Substitutions in a minibinder against a Pseudomonas peptidase inhibitor I78 family protein

Target sequence: MDRLTDEQVIDDFQHIIGQKYSQAILHEVQQESGRPVRAGHYGTTDYCPERINLEMDDQDAITGITFG

Starting binder sequence: MSEEIERAFRELAKEFARIAERSGEVSLKEKDDAVNAFLDYAVYSEVFKEIRRSNPNLSFSKALQAARAVMKRYLEERAAQ

Structure prediction before any mutation:
């Protein structure tokens, strides 16, 4: 399965913004996009162009989708 | 942090370390990289999911911070042996 582009990921998954994070969401994004997915903030910044980052607030709501 | 949560993440850290040593894809000597790789492993794990389910007041961010602290401590102890 071809990996989704950044634009395709946004188009397919923007609906998750505002939802409460769950591991099911993590797996769905990873499986549907064919790309590695990281949720939350690890405290350091490494750059991985293939990686999808799920941004979250203190209430576990997904607040954004970023790449790298 | 509860002893139960710390113990669970420590067992997960040991499991991750064995996998990393067998595969050679992650060097446990590169501590920052190893911690980040462990967090990737942990977030997908049933252990992380169960800790969050059993501790509904523990936010994702705090669970992630706990896992990171445990892995950092584990690597420090390992290097001292």
């Amino acid at each position: 399965m071809d990996r989704l582009t950044d634009e395709q990921v946004i188009d397919d998954f923007q609906h998750i913004i505002g939802q409460k994070y769950s591991q099911a969401i993590l797996h769905e994004v990873q499986q549907e996009s064919g790309r590695p997915v990281r949720a939350g903030h690890y405290g350091t910044t490494d750059y991985c162009p293939e990686r999808i980052n799920l941004e979250m607030d203190d209430q576990d709501a997904i607040t954004g989708i970023t790449f790298g | 942090m509860s002893e139960e949560i710390e113990r669970a993440f420590r067992e997960l850290a040991k499991e991750f370390a064995r996998i990393a040593e067998r595969s050679g894809e992650v060097s446990l000597k590169e501590k920052d990289d190893a911690v980040n790789a462990f967090l990737d492993y942990a977030v997908y794990s049933e252990v992380f999911k169960e800790i969050r389910r059993s501790n509904p007041n523990l936010s994702f961010s705090k669970a992630l911070q706990a896992a990171r602290a445990v892995m950092k401590r584990y690597l420090e102890e390992r290097a001292a042996q």

All structures and effects described here are computed predictions rather than measurements, and real binding may differ.

(1) The pair L39Q and D40N appears to impair predicted binding severely. In the starting design, binder Leu39 and Asp40 both lie against target Tyr42 from helix 2, and Asp40 also hydrogen-bonds to that tyrosine and forms a salt bridge with target Arg38. The variant has no reliable bound structure. A polar amide beside the ring, the lost charge, or both could be responsible.

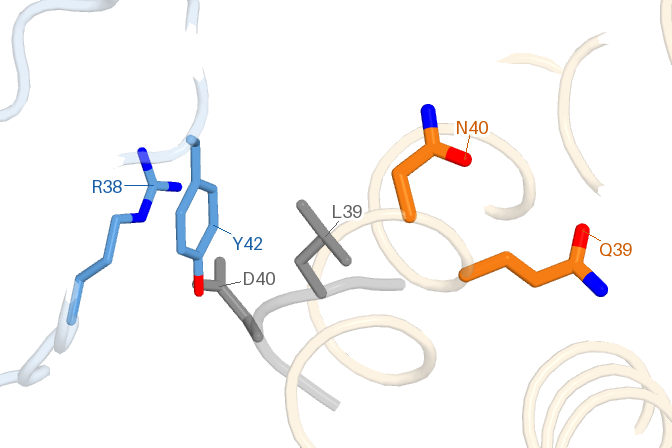
L39Q and D40N near target Arg38 and Tyr42, superposed on the incumbent's pose, with old side chains gray, new ones orange and target residues blue. Dashes in these pictures mark polar contacts in a single prediction; a bond that most other predictions lack is treated as absent in the text.

(2) The binder with R52H and S59P is predicted to fall far short of the incumbent, still the starting design. Binder Arg52, in helix 3, pairs with target Asp60, while loop residue Ser59 only grazes target Asp58 and Asp60. No dependable complex emerges. Histidine is shorter than arginine and mostly uncharged, and proline may distort the loop.

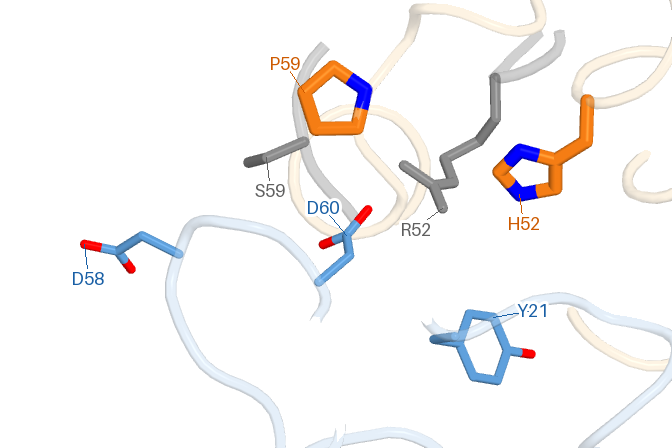
R52H and S59P with target Tyr21, Asp58 and Asp60.

(3) The combined N36H, Y44F and S45D change greatly hurts modelled binding, leaving the binder's placement uncertain. In the incumbent, Asn36 touches target Tyr42, and the backbone of loop residue Ser45 hydrogen-bonds to target Gln23. Binder Tyr44 rests against target Leu26, His27 and Gln30, with its hydroxyl bonded to the backbone of target Val37. Phenylalanine cannot make that bond, although any of the three substitutions may contribute.

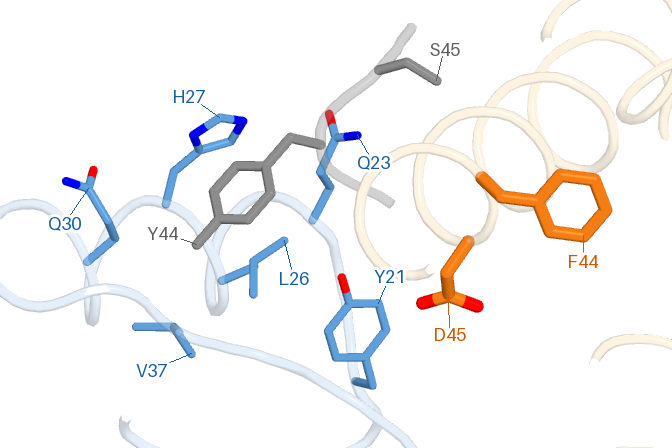
Y44F and S45D, superposed on the incumbent's pose, near target Gln23, Leu26, His27, Gln30 and Val37.

(4) Together, V43M and Y44F appear to weaken predicted binding sharply. Binder Val43 and Tyr44, at the end of helix 2, both hydrogen-bond to target Gln23 through their backbones, which the new residues could in principle do too. Yet no convincing complex forms. The missing hydroxyl is again a suspect, as is the longer side chain at position 43.

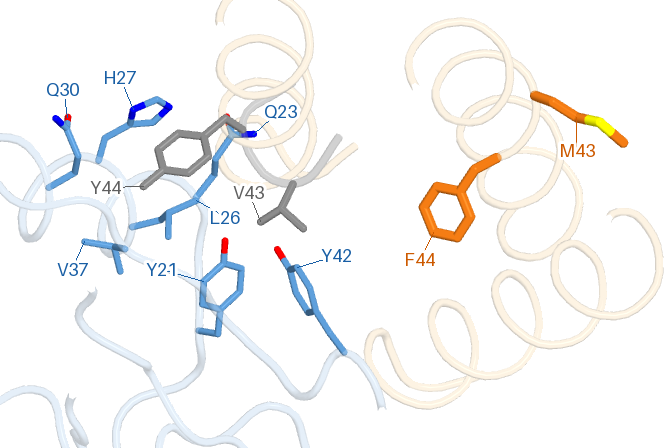
V43M and Y44F, superposed on the incumbent's pose, near target Gln23, Leu26, Val37 and Tyr42.

(5) The binder with N36S, R52G and R68I is expected to underperform the incumbent by a wide margin. Its position on the target is unresolved. Glycine cannot keep the salt bridge to target Asp60, and isoleucine cannot replace the hydrogen bond from binder Arg68, in helix 4, to the backbone of target Tyr42. Serine also shortens a side chain touching that tyrosine.

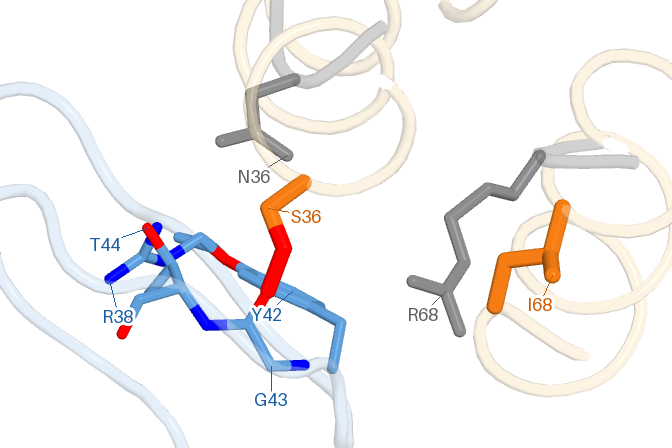
N36S and R68I with target Arg38, Tyr42, Gly43 and Thr44.

(6) The S59N, F60H and R68D change badly hurts computed binding and yields no trustworthy structure. Binder Phe60, in helix 4, covers a largely nonpolar patch of target Tyr21, Ala39, Gly40 and Met56, which probably suits histidine less well. Aspartate at binder position 68 cannot donate arginine's hydrogen bond. The effect of altering the peripheral Ser59 cannot be separated from these.

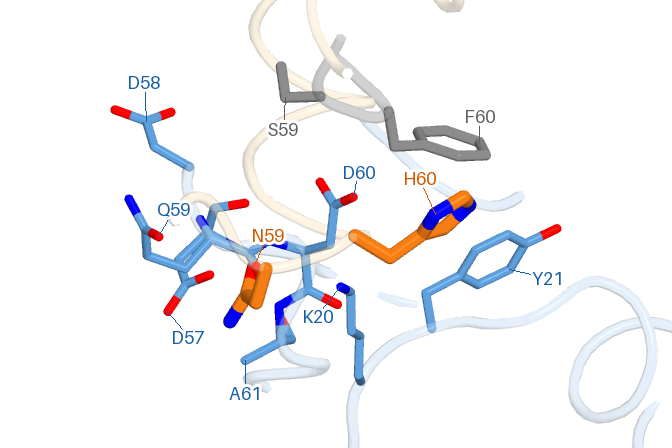
S59N and F60H, superposed on the incumbent's pose, near target Tyr21, Asp58 and Asp60.

(7) The set L39M, R52P and R68F appears to impair predicted binding greatly, and the model cannot place the binder with confidence. Methionine remains nonpolar beside target Tyr42, but the arginines that reach target Asp60 and the Tyr42 backbone are both gone. Proline may additionally disrupt binder helix 3.

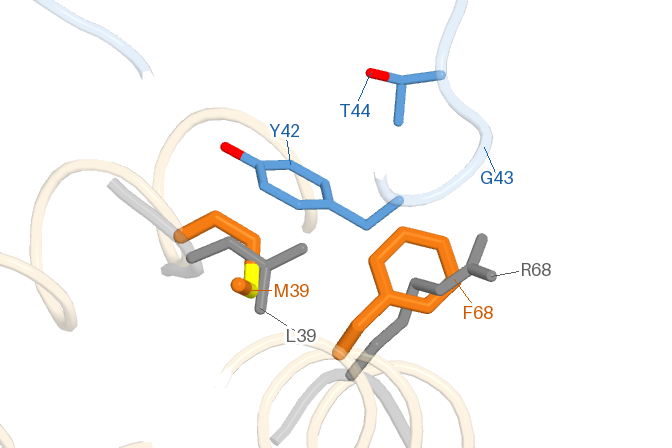
L39M and R68F with target Tyr42, Gly43 and Thr44.

(8) The binder with V43F and Y44M is predicted to trail the incumbent badly, with no well-defined complex. Methionine offers neither the flat ring that meets the target helix at Leu26, His27 and Gln30 nor the hydroxyl that reaches target Val37. The bulky binder Phe43 might also disturb the backbone bonds to target Gln23.

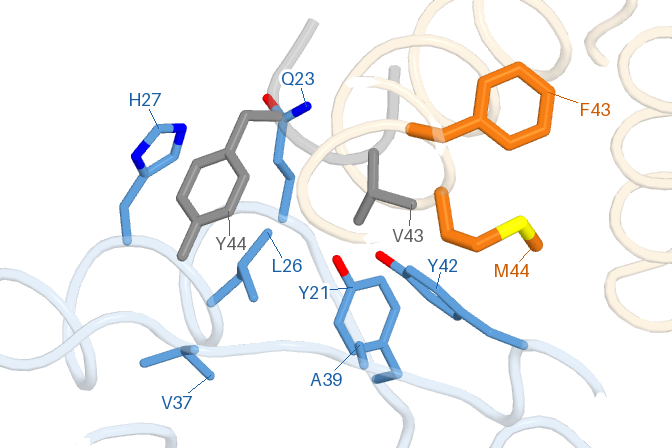
V43F and Y44M, superposed on the incumbent's pose, near target Gln23, Leu26, His27 and Val37.

(9) The L39R and F60Q change is highly unfavorable for modelled binding. It makes two nonpolar contacts polar, one with target Tyr42 and one with the patch around target Tyr21 and Met56. No reliable arrangement results, plausibly because burying these side chains costs them hydrogen bonds to water.

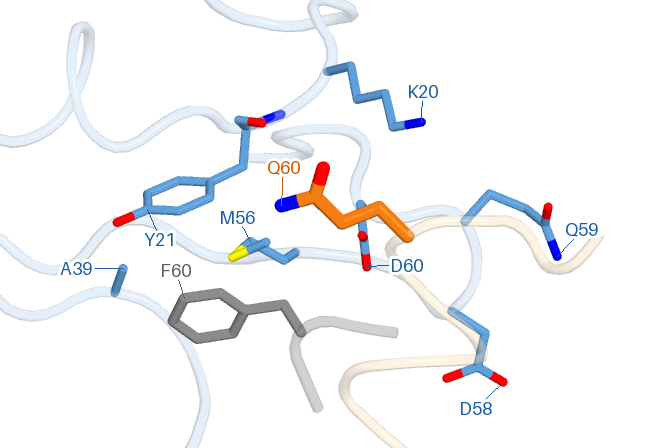
F60Q, superposed on the incumbent's pose, near target Tyr21, Ala39 and Met56.

(10) The pair K14L and V35I appears to improve predicted binding to the target. Neither position, in binder helices 1 and 2 respectively, makes consistent contact with the target before or after, though neighboring Asn36 now meets target Thr44. The contacts explain little, and better packing within the binder is only a possibility. Both substitutions are carried forward in the new incumbent.

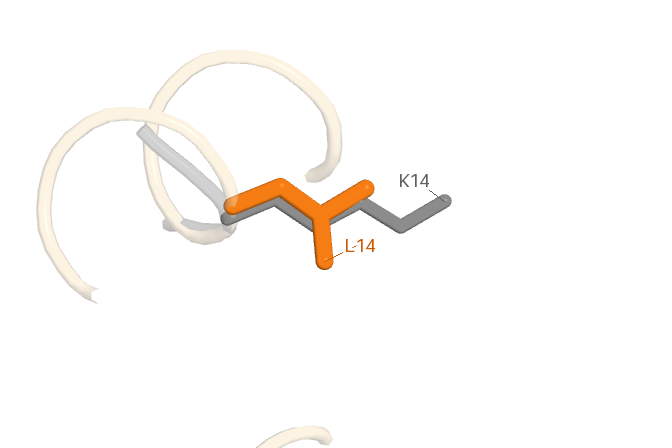
K14L, with no target residue close enough to be drawn.

(11) The binder with L39E, F60I and L64E is expected to perform far below the incumbent and has no credible bound structure. Binder Leu39 and Leu64 both contact target Tyr42, from helices 2 and 4, so two negative charges replace its nonpolar neighbors. Isoleucine at binder position 60 may also cover the patch around target Met56 less fully than a ring does.

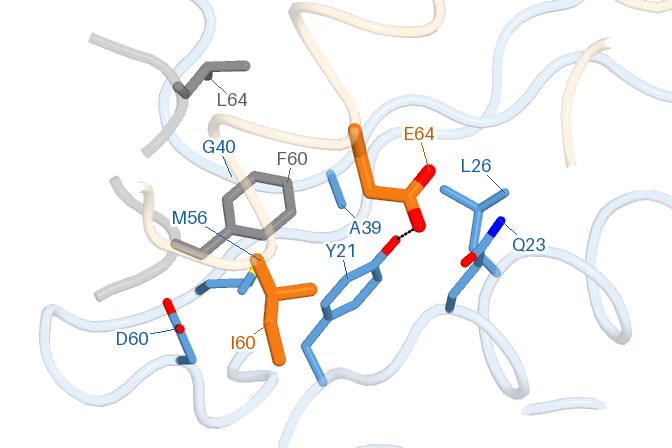
F60I and L64E with target Tyr21, Ala39, Gly40 and Met56.

(12) The S27D and L39M change substantially hurts predicted binding. Binder Met39 lies against target Tyr42 as leucine did, and loop position 27 has no lasting target contact as either residue. The contact with target Gly40 merely passes from binder Phe60 to Leu64. These small differences do not account for so large a decline.

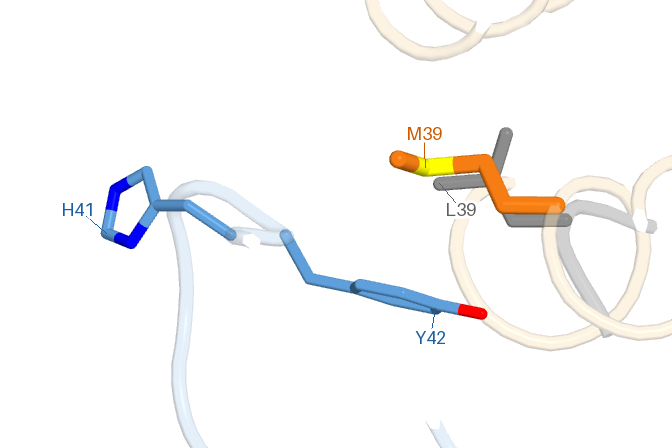
L39M with target His41 and Tyr42.

(13) In combination, L39M, K49P and K72I appear to strengthen predicted binding. Binder Met39 keeps the contact with target Tyr42, Pro49 touches target Gln23 as lysine did, and position 72, in helix 4, remains without a consistent target contact. Binder Asn36 gains a hydrogen bond to target Asp46, and target Gly40 again passes from Phe60 to Leu64. Binder Asp40 loses its salt bridge to target Arg38 and its backbone bond to Tyr42, but keeps its side-chain bond.

Proline may be tolerated because it falls early in helix 3. Since L39M also occurs in designs 7 and 12, it does not ensure a gain, and no single substitution can be credited. All three enter the incumbent.

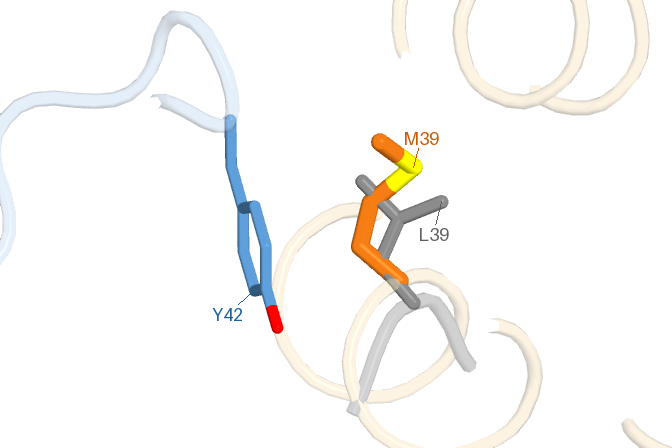
L39M beside target Tyr42.

(14) The binder with S45N and L64K is predicted to underperform the incumbent heavily, and its placement is uncertain. Lysine puts a charge where binder Leu64 fits against target Gly40 and Tyr42, a site that probably prefers a nonpolar group. Asparagine could also shift the binder loop whose backbone bonds to target Gln23.

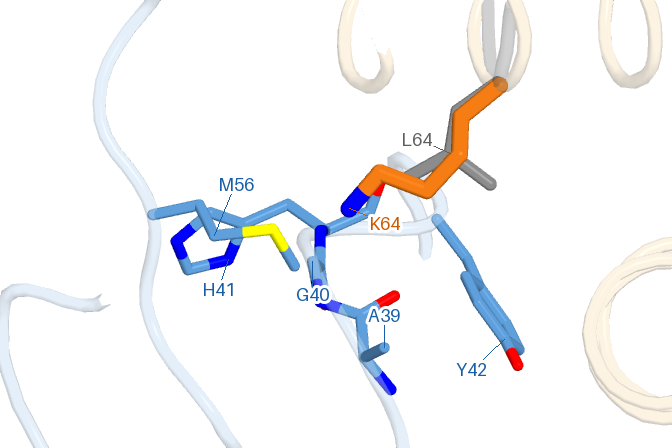
L64K, superposed on the incumbent's pose, near target Gly40, His41 and Tyr42.

(15) The M39I and L64S change hurts computed binding severely, leaving no dependable complex. Both binder positions adjoin target Tyr42. Serine removes most of leucine's nonpolar surface, and isoleucine, branched close to the backbone, may fit the ring less well than flexible methionine.

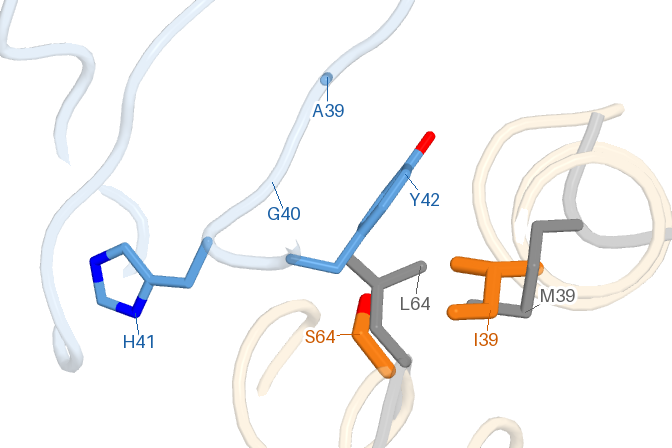
M39I and L64S with target Ala39, Gly40, His41 and Tyr42.

(16) The pair M39Y and R68S appears to reduce predicted binding greatly. Binder Tyr39 reaches target Arg38 and Thr44 as well as Tyr42, but Ser68 loses the hydrogen bonds that arginine makes in the incumbent to the backbones of target Tyr42 and Gly43. Binder Asp40 leaves Tyr42 for salt bridges with target Arg38 and Arg51, and Asn36 trades its bond to target Asp46 for a backbone bond to Arg38. The new contacts seem not to compensate for the disturbed hold on the Tyr42 loop.

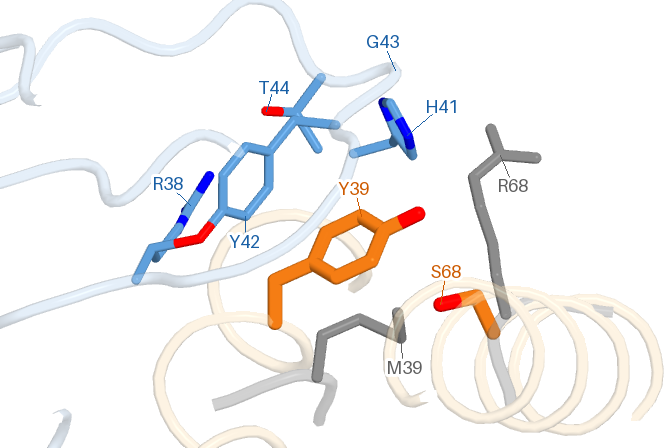
M39Y and R68S with target Arg38, Tyr42, Gly43 and Thr44.

(17) The binder with D40N, R52Y and F60L is expected to lag far behind the incumbent. Binder Asn40 only brushes target Val37 and Tyr42, while Tyr52 gives up the salt bridge to target Asp60 for marginal contact with Tyr21. Binder Leu60 retains target Tyr21, Met56 and the backbone bond to Asp60, but loses Ala39. Binder Val43 gains target Leu26 and Tyr42, and Tyr44 loses target Gln30. Weakening several anchors at once probably explains the result.

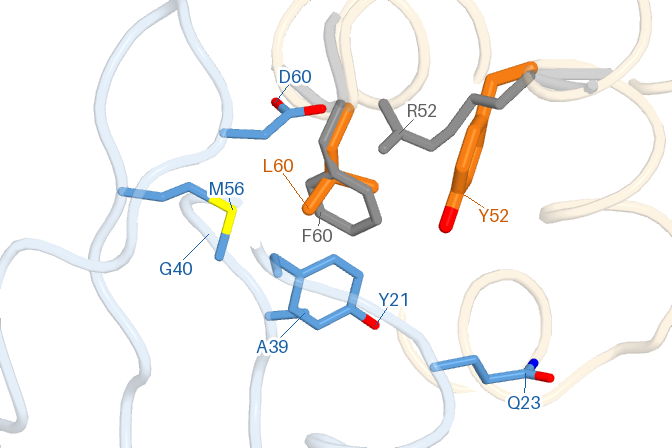
R52Y and F60L with target Tyr21, Ala39, Met56 and Asp60.

(18) The Y44L and S61N change is strongly detrimental to modelled binding. Binder Leu44 merely skims target Gln23, Leu26 and His27, without tyrosine's hydrogen bonds. Binder Asn61, in helix 4, bonds to the backbones of target His41 and Met56, whereas serine only grazed target Asp58 and Asp60. Binder Asp40 regains target Arg38, Phe60 and Leu64 add target Gly40 and His41 respectively, and Asn36 loses target Asp46. The loss of tyrosine likely outweighs the additions.

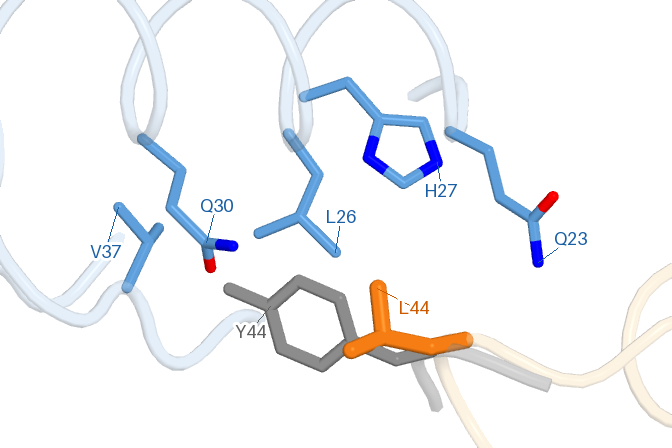
Y44L with target Gln23, Leu26, His27, Gln30 and Val37.

The best design overall is design 13, which carries K14L, V35I, L39M, K49P and K72I. It is predicted to bind far better than the starting design, with a confidently modelled interface.

Final binder sequence: MSEEIERAFRELALEFARIAERSGEVSLKEKDDAINAFMDYAVYSEVFPEIRRSNPNLSFSKALQAARAVMIRYLEERAAQ

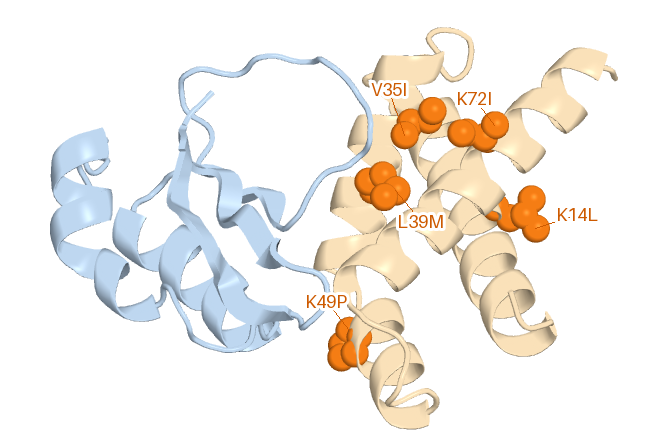
The final complex, with the target pale blue, the binder pale orange and side chains that differ from the start as orange spheres.

The predictions favor a binder that surrounds target Tyr42 with nonpolar Met39 and Leu64 and a hydrogen-bonding Asp40. Binder Arg68 bonds to the backbone of the same loop. In the final model, binder Ile35 and Asn36 extend this region to target Thr44, with Asn36 also bonding to target Arg38 and Asp46. A salt bridge from Asp40 to Arg38 appears dispensable.

Elsewhere, the predictions favor tyrosine at binder position 44, with its ring against target Leu26, His27 and Gln30 and its hydroxyl at Val37. Target Gln23 is met by the binder backbone at positions 43 to 45 and by Pro49. Binder position 60 suits phenylalanine, over target Tyr21, Ala39 and Met56, and position 52 suits arginine, opposite target Asp60.

The predictions argue against polar or charged residues at binder positions 39, 60 and 64, against replacing Asp40, Tyr44, Arg52 or Arg68, and against trading these anchors for new contacts. Both gains leave the anchors in place and include more hydrophobic residues at the margin of the interface or outside it. Every design changes several residues, so each individual preference remains an inference.